# Fitting a helical minibinder to a MerR-type protein

This site asks a binder to cover a long hydrophobic strip while accommodating charges at both ends. Leucines, isoleucines and valines form its core, and arginines and acidic residues line its margins. The target is an HTH MerR-type domain-containing protein from Pseudomonadota, possibly a single domain of it, and the binder is an 83-residue pair of helices joined by a loop. All structures here are predictions, and every statement about binding is inferred from them without measurement.

Target sequence: MLISDFAGATGLSRDTVRFYVRLGLLRPRTSDKGGRHPYHFFTAEDVQTAEVIRVGQSLGLSLKEIAALDTERRESGIAGERLIEILSGQLASLEAKARELEKMTRFVRAKIDWLAAGGKGSHPNFGQCGCGV

Starting binder: GDDDEDEEEDEEDEEIIAAFERQFQQMVSDFVRPARKFLRYFGDDLDDAERERIVRYLVRRLRRAYRAILASLERELERRRRQ

In silico complex, binder last:
Amino acid sequence: MLISDFAGATGLSRDTVRFYVRLGLLRPRTSDKGGRHPYHFFTAEDVQTAEVIRVGQSLGLSLKEIAALDTERRESGIAGERLIEILSGQLASLEAKARELEKMTRFVRAKIDWLAAGGKGSHPNFGQCGCGV
Amino acid sequence: GDDDEDEEEDEEDEEIIAAFERQFQQMVSDFVRPARKFLRYFGDDLDDAERERIVRYLVRRLRRAYRAILASLERELERRRRQ
Repeated sequence: MLISDFAGATGLSRDTVRFYVRLGLLRPRTSDKGGRHPYHFFTAEDVQTAEVIRVGQSLGLSLKEIAALDTERRESGIAGERLIEILSGQLASLEAKARELEKMTRFVRAKIDWLAAGGKGSHPNFGQCGCGV
Repeated sequence: GDDDEDEEEDEEDEEIIAAFERQFQQMVSDFVRPARKFLRYFGDDLDDAERERIVRYLVRRLRRAYRAILASLERELERRRRQ
């Protein structure tokens, strides 16, 4: 598929797709029939690679780090201990999000109590519910 | 009367805890799916059992953190009810 169809299938902008090709993250076939500017031909495997890039970014990795990991994978394989280390970084981020969720939950309760009292007393705010750590 | 207010607060606290649990389970699911995809691609030298063992280890850690946070939330809600 050409870049327009690939961008549509993956939800990426064409500029993002070109950037991934420059980084070596996507390695589409090049067509000589494009004349002076040969065009790229993407496959279903490239769609899967775009999803893996999205997954790596959601786990807190930069595109540069993802490219380096992909090179390491191809050249030597990646040890399980190293994969645990990478995923543990995302786990720390999720633990922080869970604490933020708990703060929001406390705030909702305090807001309900304040409204039930007719808006009397101190208006609750995010920090008073333990959100300020 | 007074019993009605206590019962209403208990039900509200139970809904608050249930909402927290639902959001946390969504967070676990949102981690597990990308973690499995990541391991399948970057851990392709590992077998399925090893990849799944890694996922279970990480989920266990996250659930431990959840139980600690939930216990803190439950203590705070109980403290407010006694005021």

Mutations always refer to the binder. Each candidate is built from, and compared with, the best design so far.

## E9W+F38W

E9W+F38W is expected to be a weaker binder than the start. W9 lies against target R109, I112, D113 and A116, but the salt bridges from binder E9 and E12 to R109 disappear. W38 keeps the phenylalanine's hydrophobic partners and adds target V55 and L83. The extra bulk brings no net benefit, though either mutation could be responsible.

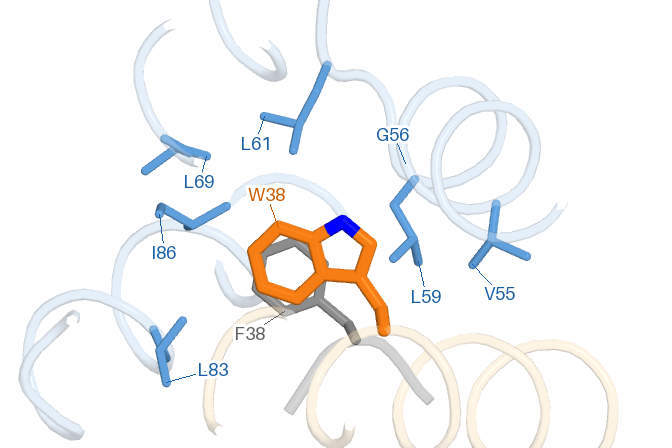
F38W beside target V55, L59, L61 and L69, with the old side chain gray, the new one orange and target residues blue. Dashes in these pictures mark polar contacts in a single prediction; some don't hold up in repeat predictions, and the text doesn't count them.

## F24L+M27W+F38W

Predicted affinity decreases with F24L+M27W+F38W. W38 again reaches more of its pocket, but L24 loses target A98, and W27 gives up the methionine's contacts with target L94, K97 and A98. A rigid indole may fit this stretch less well than a flexible chain.

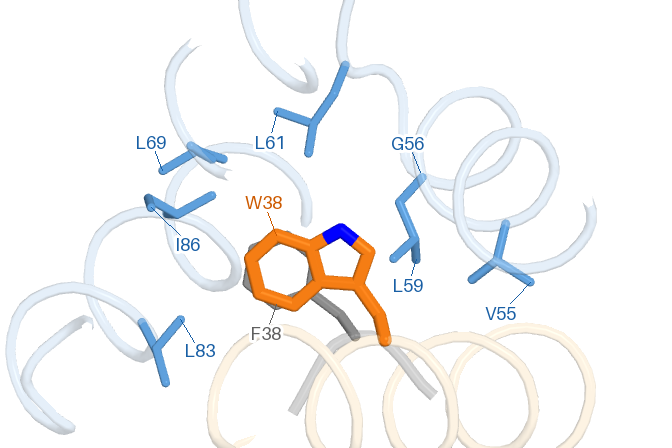
F38W among target V55, L59, L69 and I86.

## I16V+F42L

I16V+F42L is predicted to destabilize the complex. V16 only grazes target T105 and R109, where isoleucine packs against them. Near the binder's loop, L42 retains target V52, R73 and I78 but loses L69 and D70. Both smaller side chains probably leave space unfilled.

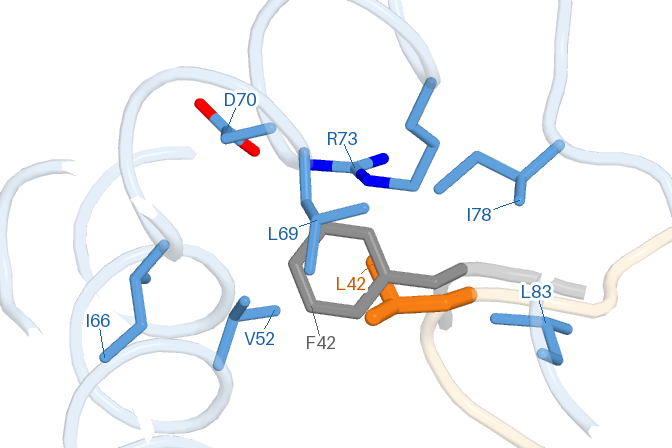
F42L with target V52, L69, D70, R73 and I78.

## M27V+F42E+S72Q

With M27V+F42E+S72Q, predicted affinity decreases sharply, and no reliable bound arrangement emerges. The mutations shorten the side chain facing target L94, put an acid where F42 meets target L69 and D70, and lengthen a residue that scarcely reaches target E102. Burying a carboxylate near another acid is a plausible cause.

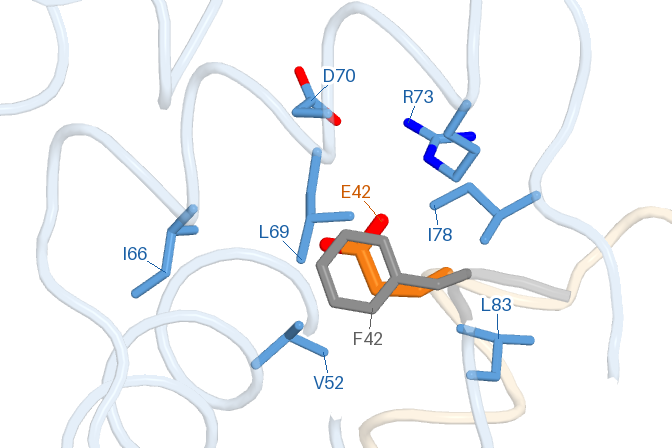
F42E and target V52, L69, D70 and R73.

## L39D+R61Q+E76Y

L39D+R61Q+E76Y is expected to be a much weaker binder, with no dependable placement on the target. In the starting design, L39 contacts target L83 and L87, R61 hydrogen-bonds to target S88, and E76 rests against target R106. All change together, but a charge between leucines looks especially costly.

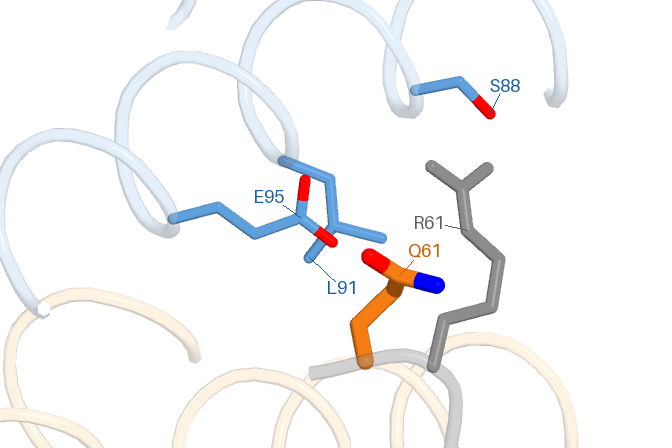
R61Q near target S88, L91 and E95, with the variant overlaid on the earlier design's pose.

## F24M+F31A+F38W

F24M+F31A+F38W is predicted to destabilize the complex severely, leaving its geometry uncertain. Alanine removes the ring that covers target L59, L91 and L94, probably opening a central cavity. The changes facing target A98 and the pocket around binder position 38 may contribute.

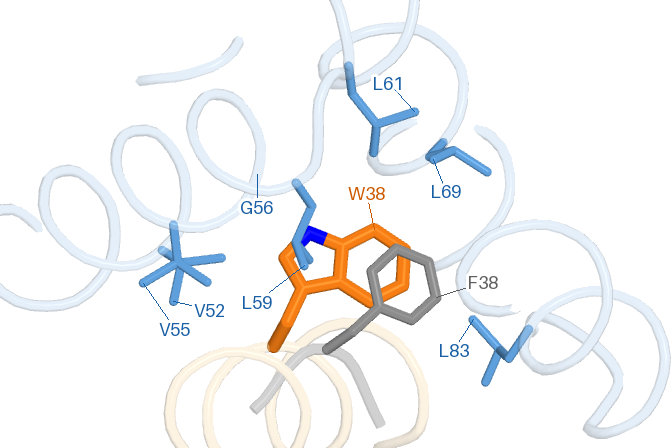
F38W and target V55, L59, L61 and L83.

## E12F+S72Y

Predicted affinity decreases for E12F+S72Y. Y72 reaches target T105 and R106, whereas serine only brushes E102. However, F12 finds no lasting partner, and target R109 loses its salt bridges to binder E9 and E12 and its contact with binder I16. The first helix seems to loosen at this end.

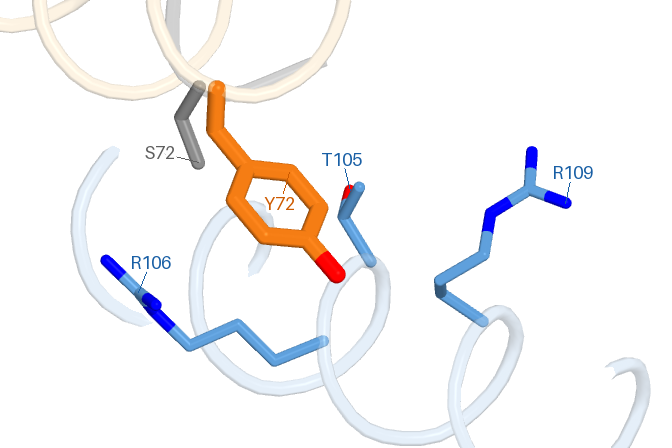
S72Y beside target T105, R106 and R109, with the old binder overlaid on the new pose.

## F42I+L58K+L77P

F42I+L58K+L77P is expected to be a far weaker binder, and its position cannot be modelled confidently. It removes the ring beside target V52 and L69, introduces a charge facing target L87 and L91, and puts proline in the helix opposite target R109. Lost packing, buried charge and helix distortion are all possible explanations.

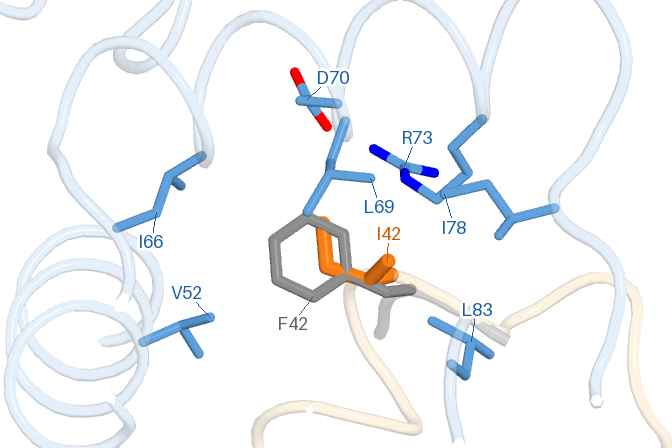
F42I with target V52, L69, R73 and I78.

## E76D+L77F

E76D+L77F is predicted to stabilize the complex and becomes the best design so far. D76 forms a salt bridge with target R106, which the longer glutamate only packs against. F77 keeps the leucine's contact with target R109, offering a flat ring that can suit arginine. Binder D13 and R80 also pack against R109, although E12 loses its bridge. The gain belongs to the pair, and both mutations carry forward.

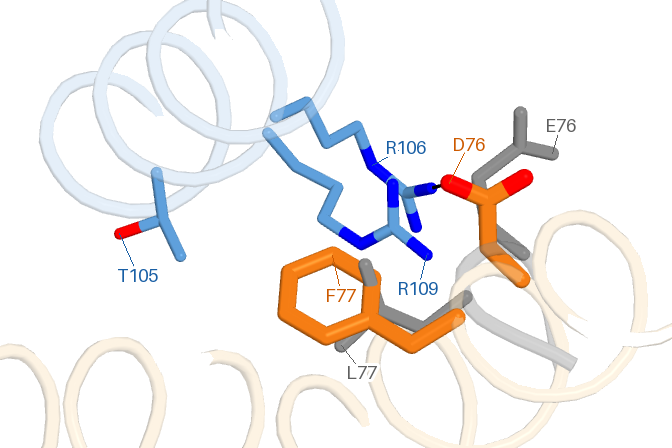
L77F and E76D facing target T105, R106 and R109.

## L73F+R80Y

L73F+R80Y is expected to be a weaker binder than the design carrying D76 and F77. F73 keeps target T105 but loses E102 and R106. Y80 touches target D113 without the arginine's salt bridge. Removing the like-charge approach to target R109 apparently does not compensate.

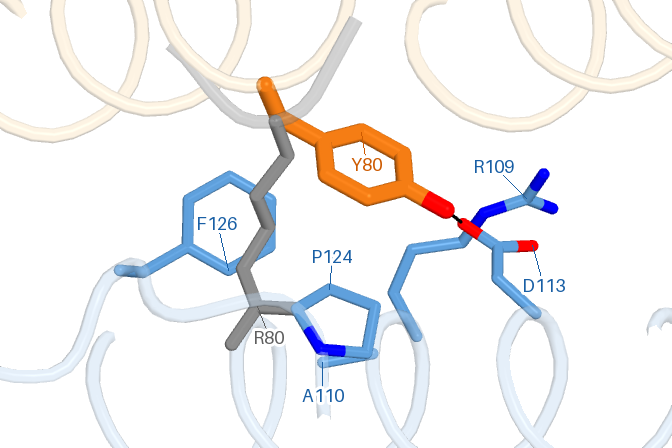
R80Y near target R109, A110 and D113.

## L73H+R81A

Predicted affinity is essentially unchanged by L73H+R81A. H73 loses the leucine's contacts with target E102, T105 and R106, and A81 drops a marginal one with R109. Binder D13 shifts from target R109 to V108 and I112, which may offset these losses. Packing at binder position 73 seems dispensable here, but neither mutation is kept.

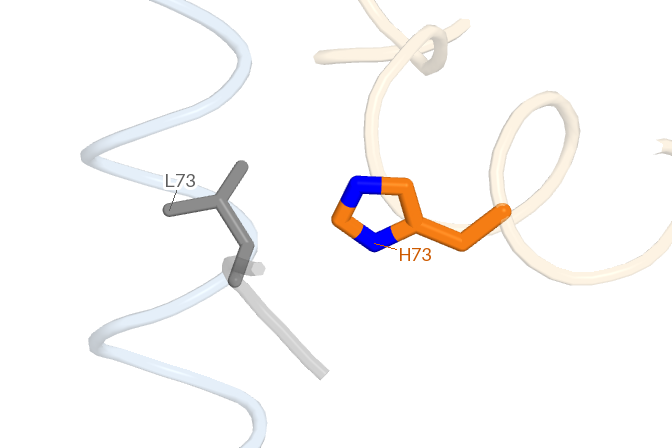
L73H with the old binder overlaid on the new pose and no target residue close enough to draw.

## F38M+I69R

F38M+I69R leaves the complex's predicted stability about the same and is not retained. M38 exchanges target L59, L61, L69 and L87 for V55 and G56. R69 keeps the isoleucine's contacts with target A98 and E102, reaches R99 and forms a salt bridge with E102. A polar gain might be balancing poorer pocket filling.

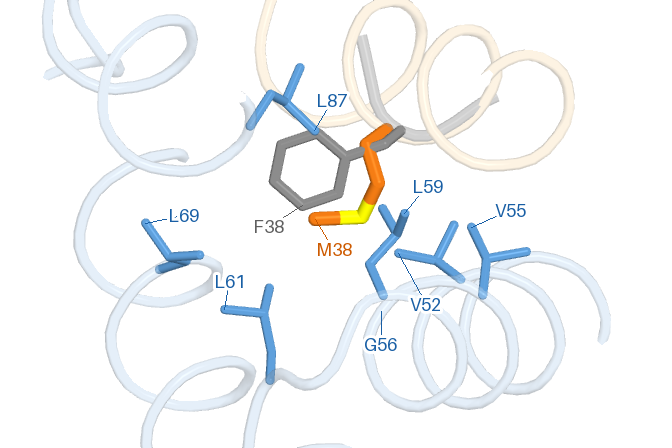
F38M among target V55, G56, L59, L61 and L69.

## I69R+D76Q

I69R+D76Q is expected to bind about as well as the best design so far, which stays in place. R69 again bridges to target E102, while Q76 replaces the salt bridge to target R106 with a hydrogen bond and packing. Neither candidate containing R69 shows a net gain from that added ion pair.

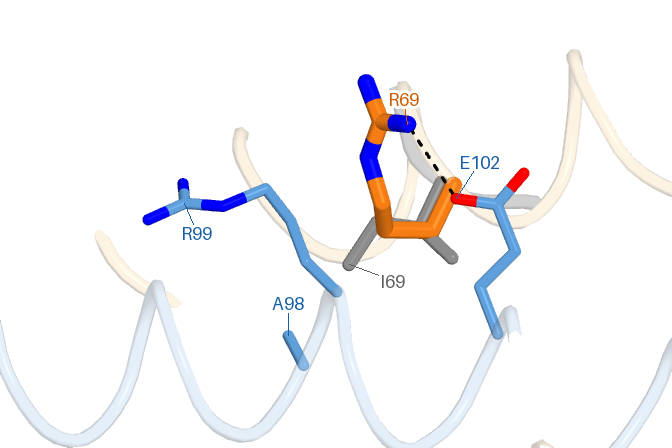
I69R beside target A98, R99 and E102.

## F24V+L58M

Predicted affinity holds roughly level with F24V+L58M, and the pair is set aside. Binder position 24 only skims target L101 before and after. M58 preserves contact with target L87 and L91 and trades S88 for I84, consistent with a patch that accepts another flexible hydrophobic chain.

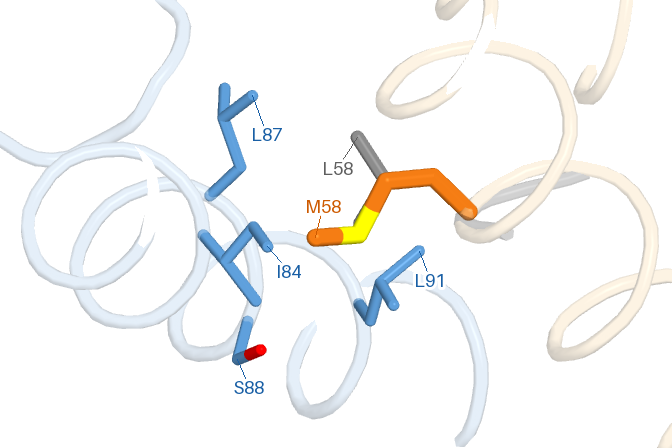
L58M against target I84, L87, S88 and L91.

## F24L+F38Y+Y41D

F24L+F38Y+Y41D is predicted to destabilize the complex. L24 gains target A98, and Y38 stays in its pocket, losing target L61 but adding V55 and L83. D41 loses the tyrosine's packing on target V52 and R73 and its hydrogen bonds to D70 and R73. Binder D44 also loses its bridge to R73, suggesting that the polar network by the loop matters.

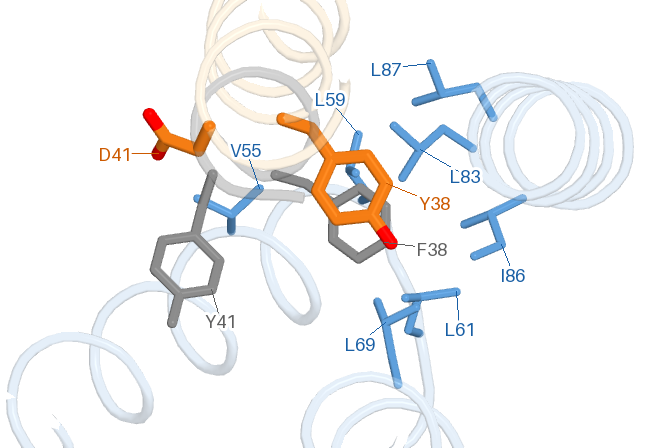
F38Y and Y41D with target V55, L59, L69 and L87.

## L46P+Y57E+F77Y

Predicted affinity decreases greatly with L46P+Y57E+F77Y. Y77 still lies against target R109, but P46 loses target G80 and E57 loses target I84. The bridge from binder D44 to target R73 also breaks. Proline may reshape the loop, and glutamate is probably a poor cover for isoleucine.

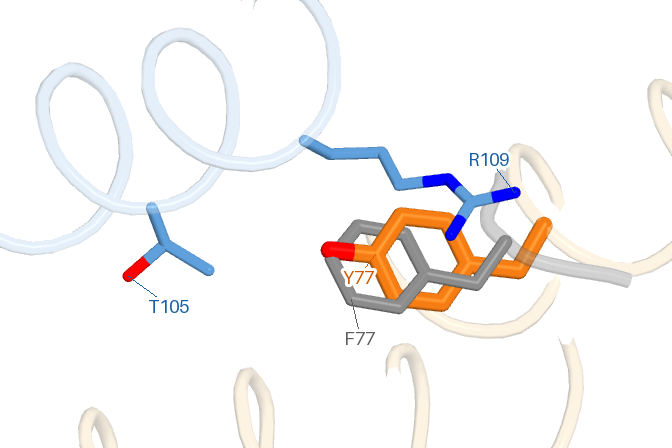
F77Y next to target T105 and R109.

## Q23M+L46Q

Q23M+L46Q has little effect on predicted affinity and is not carried forward. M23 keeps target L101 and adds M104. Q46 swaps the leucine's packing on target G80 for glancing contacts with I78, A79, G80 and L83. Leucine does not appear essential at this loop position.

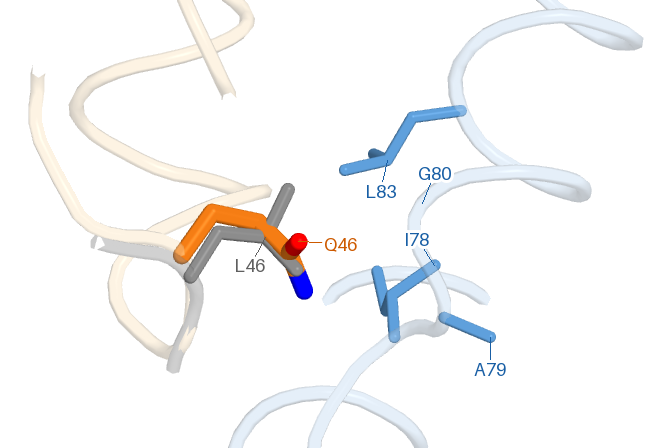
L46Q near target I78, A79, G80 and L83.

## I16H+L39V+G43Y

I16H+L39V+G43Y is expected to be a much weaker binder, with no trustworthy pose. It changes the contact with target V108 and R109, shortens the side chain facing target L83 and L87, and replaces a glycine close to L83 with a large ring. Crowding at the end of the binder's first helix is one possible cause.

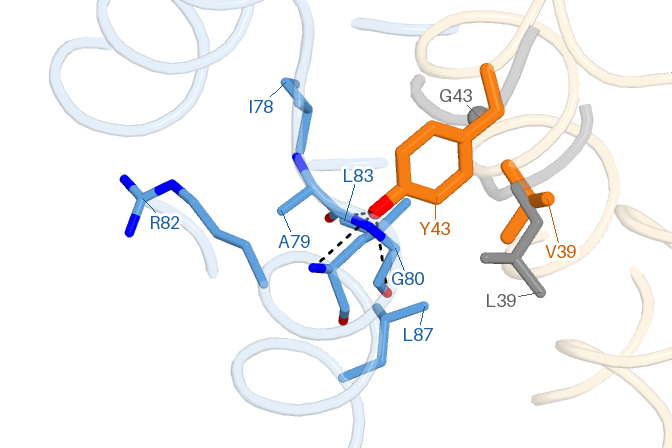
G43Y and L39V near target I78, G80, L83 and L87.

## F20L+P34L+D45H

Predicted affinity increases with F20L+P34L+D45H, and all three mutations are kept. L20 retains target L101 and adds T105. L34 contacts target V55 and S58 in place of the proline's L59, and may make the first helix more regular. H45 packs against target G77 and I78 and hydrogen-bonds to the I78 backbone, where aspartate hardly engages the target's loop. Binder F31 and A35 gain target Q90 and L87, respectively, although F38 loses target L69 and L46 loses target G80. No candidate separates the three contributions.

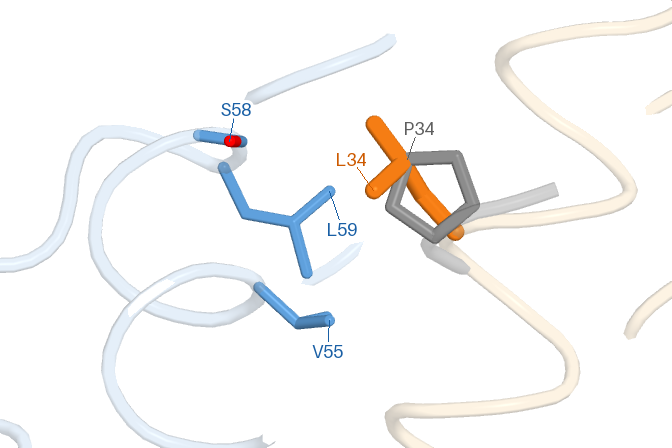
P34L beside target V55, S58 and L59.

## The resulting design

The best design overall carries F20L+P34L+D45H+E76D+L77F. It has a confidently modelled interface and is expected to be a stronger binder than the start.

Final binder: GDDDEDEEEDEEDEEIIAALERQFQQMVSDFVRLARKFLRYFGDHLDDAERERIVRYLVRRLRRAYRAILASLERDFERRRRQ

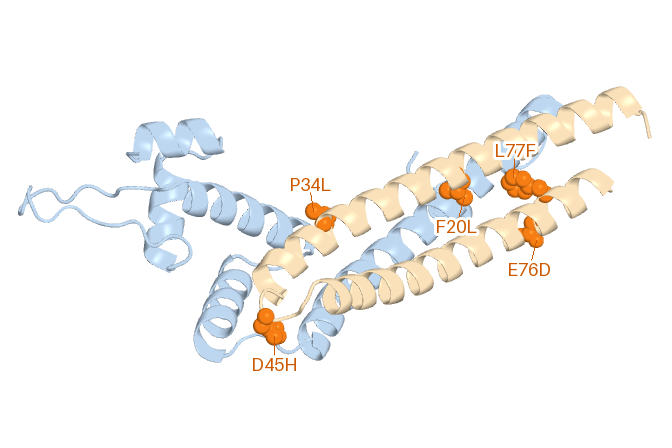
The whole final complex, with the target pale blue, the binder pale orange and the side chains that differ from the start as orange spheres.

## What this target wants

The predictions favor a continuous hydrophobic face. Binder M27, F31, L58 and L62 cover the target's L87, L91 and L94 strip, while F38, L39 and F42 fill the region around target L59, L69 and L83. Methionine is tolerated at binder positions 38 and 58 in the combinations tried, whereas every candidate with W38 or a replacement for F42 fares worse. Leucines at 20 and 34 suit the flanks.

At the margins, the models favor specific polar partners: binder K37 for target E51, Y41 for target D70 and R73, D44 for target R73, H45 for the target's I78 backbone, and R61 for target S88. At the far end, binder D76 meets target R106, F77 and D13 meet target R109, and R80 meets target D113.

The predictions argue against charges at binder positions 39, 42, 57 and 58, a small residue at 31, bulk at 43 and proline at 46 or 77. Each warning comes from mutations made in combination, so the individual costs remain inferences.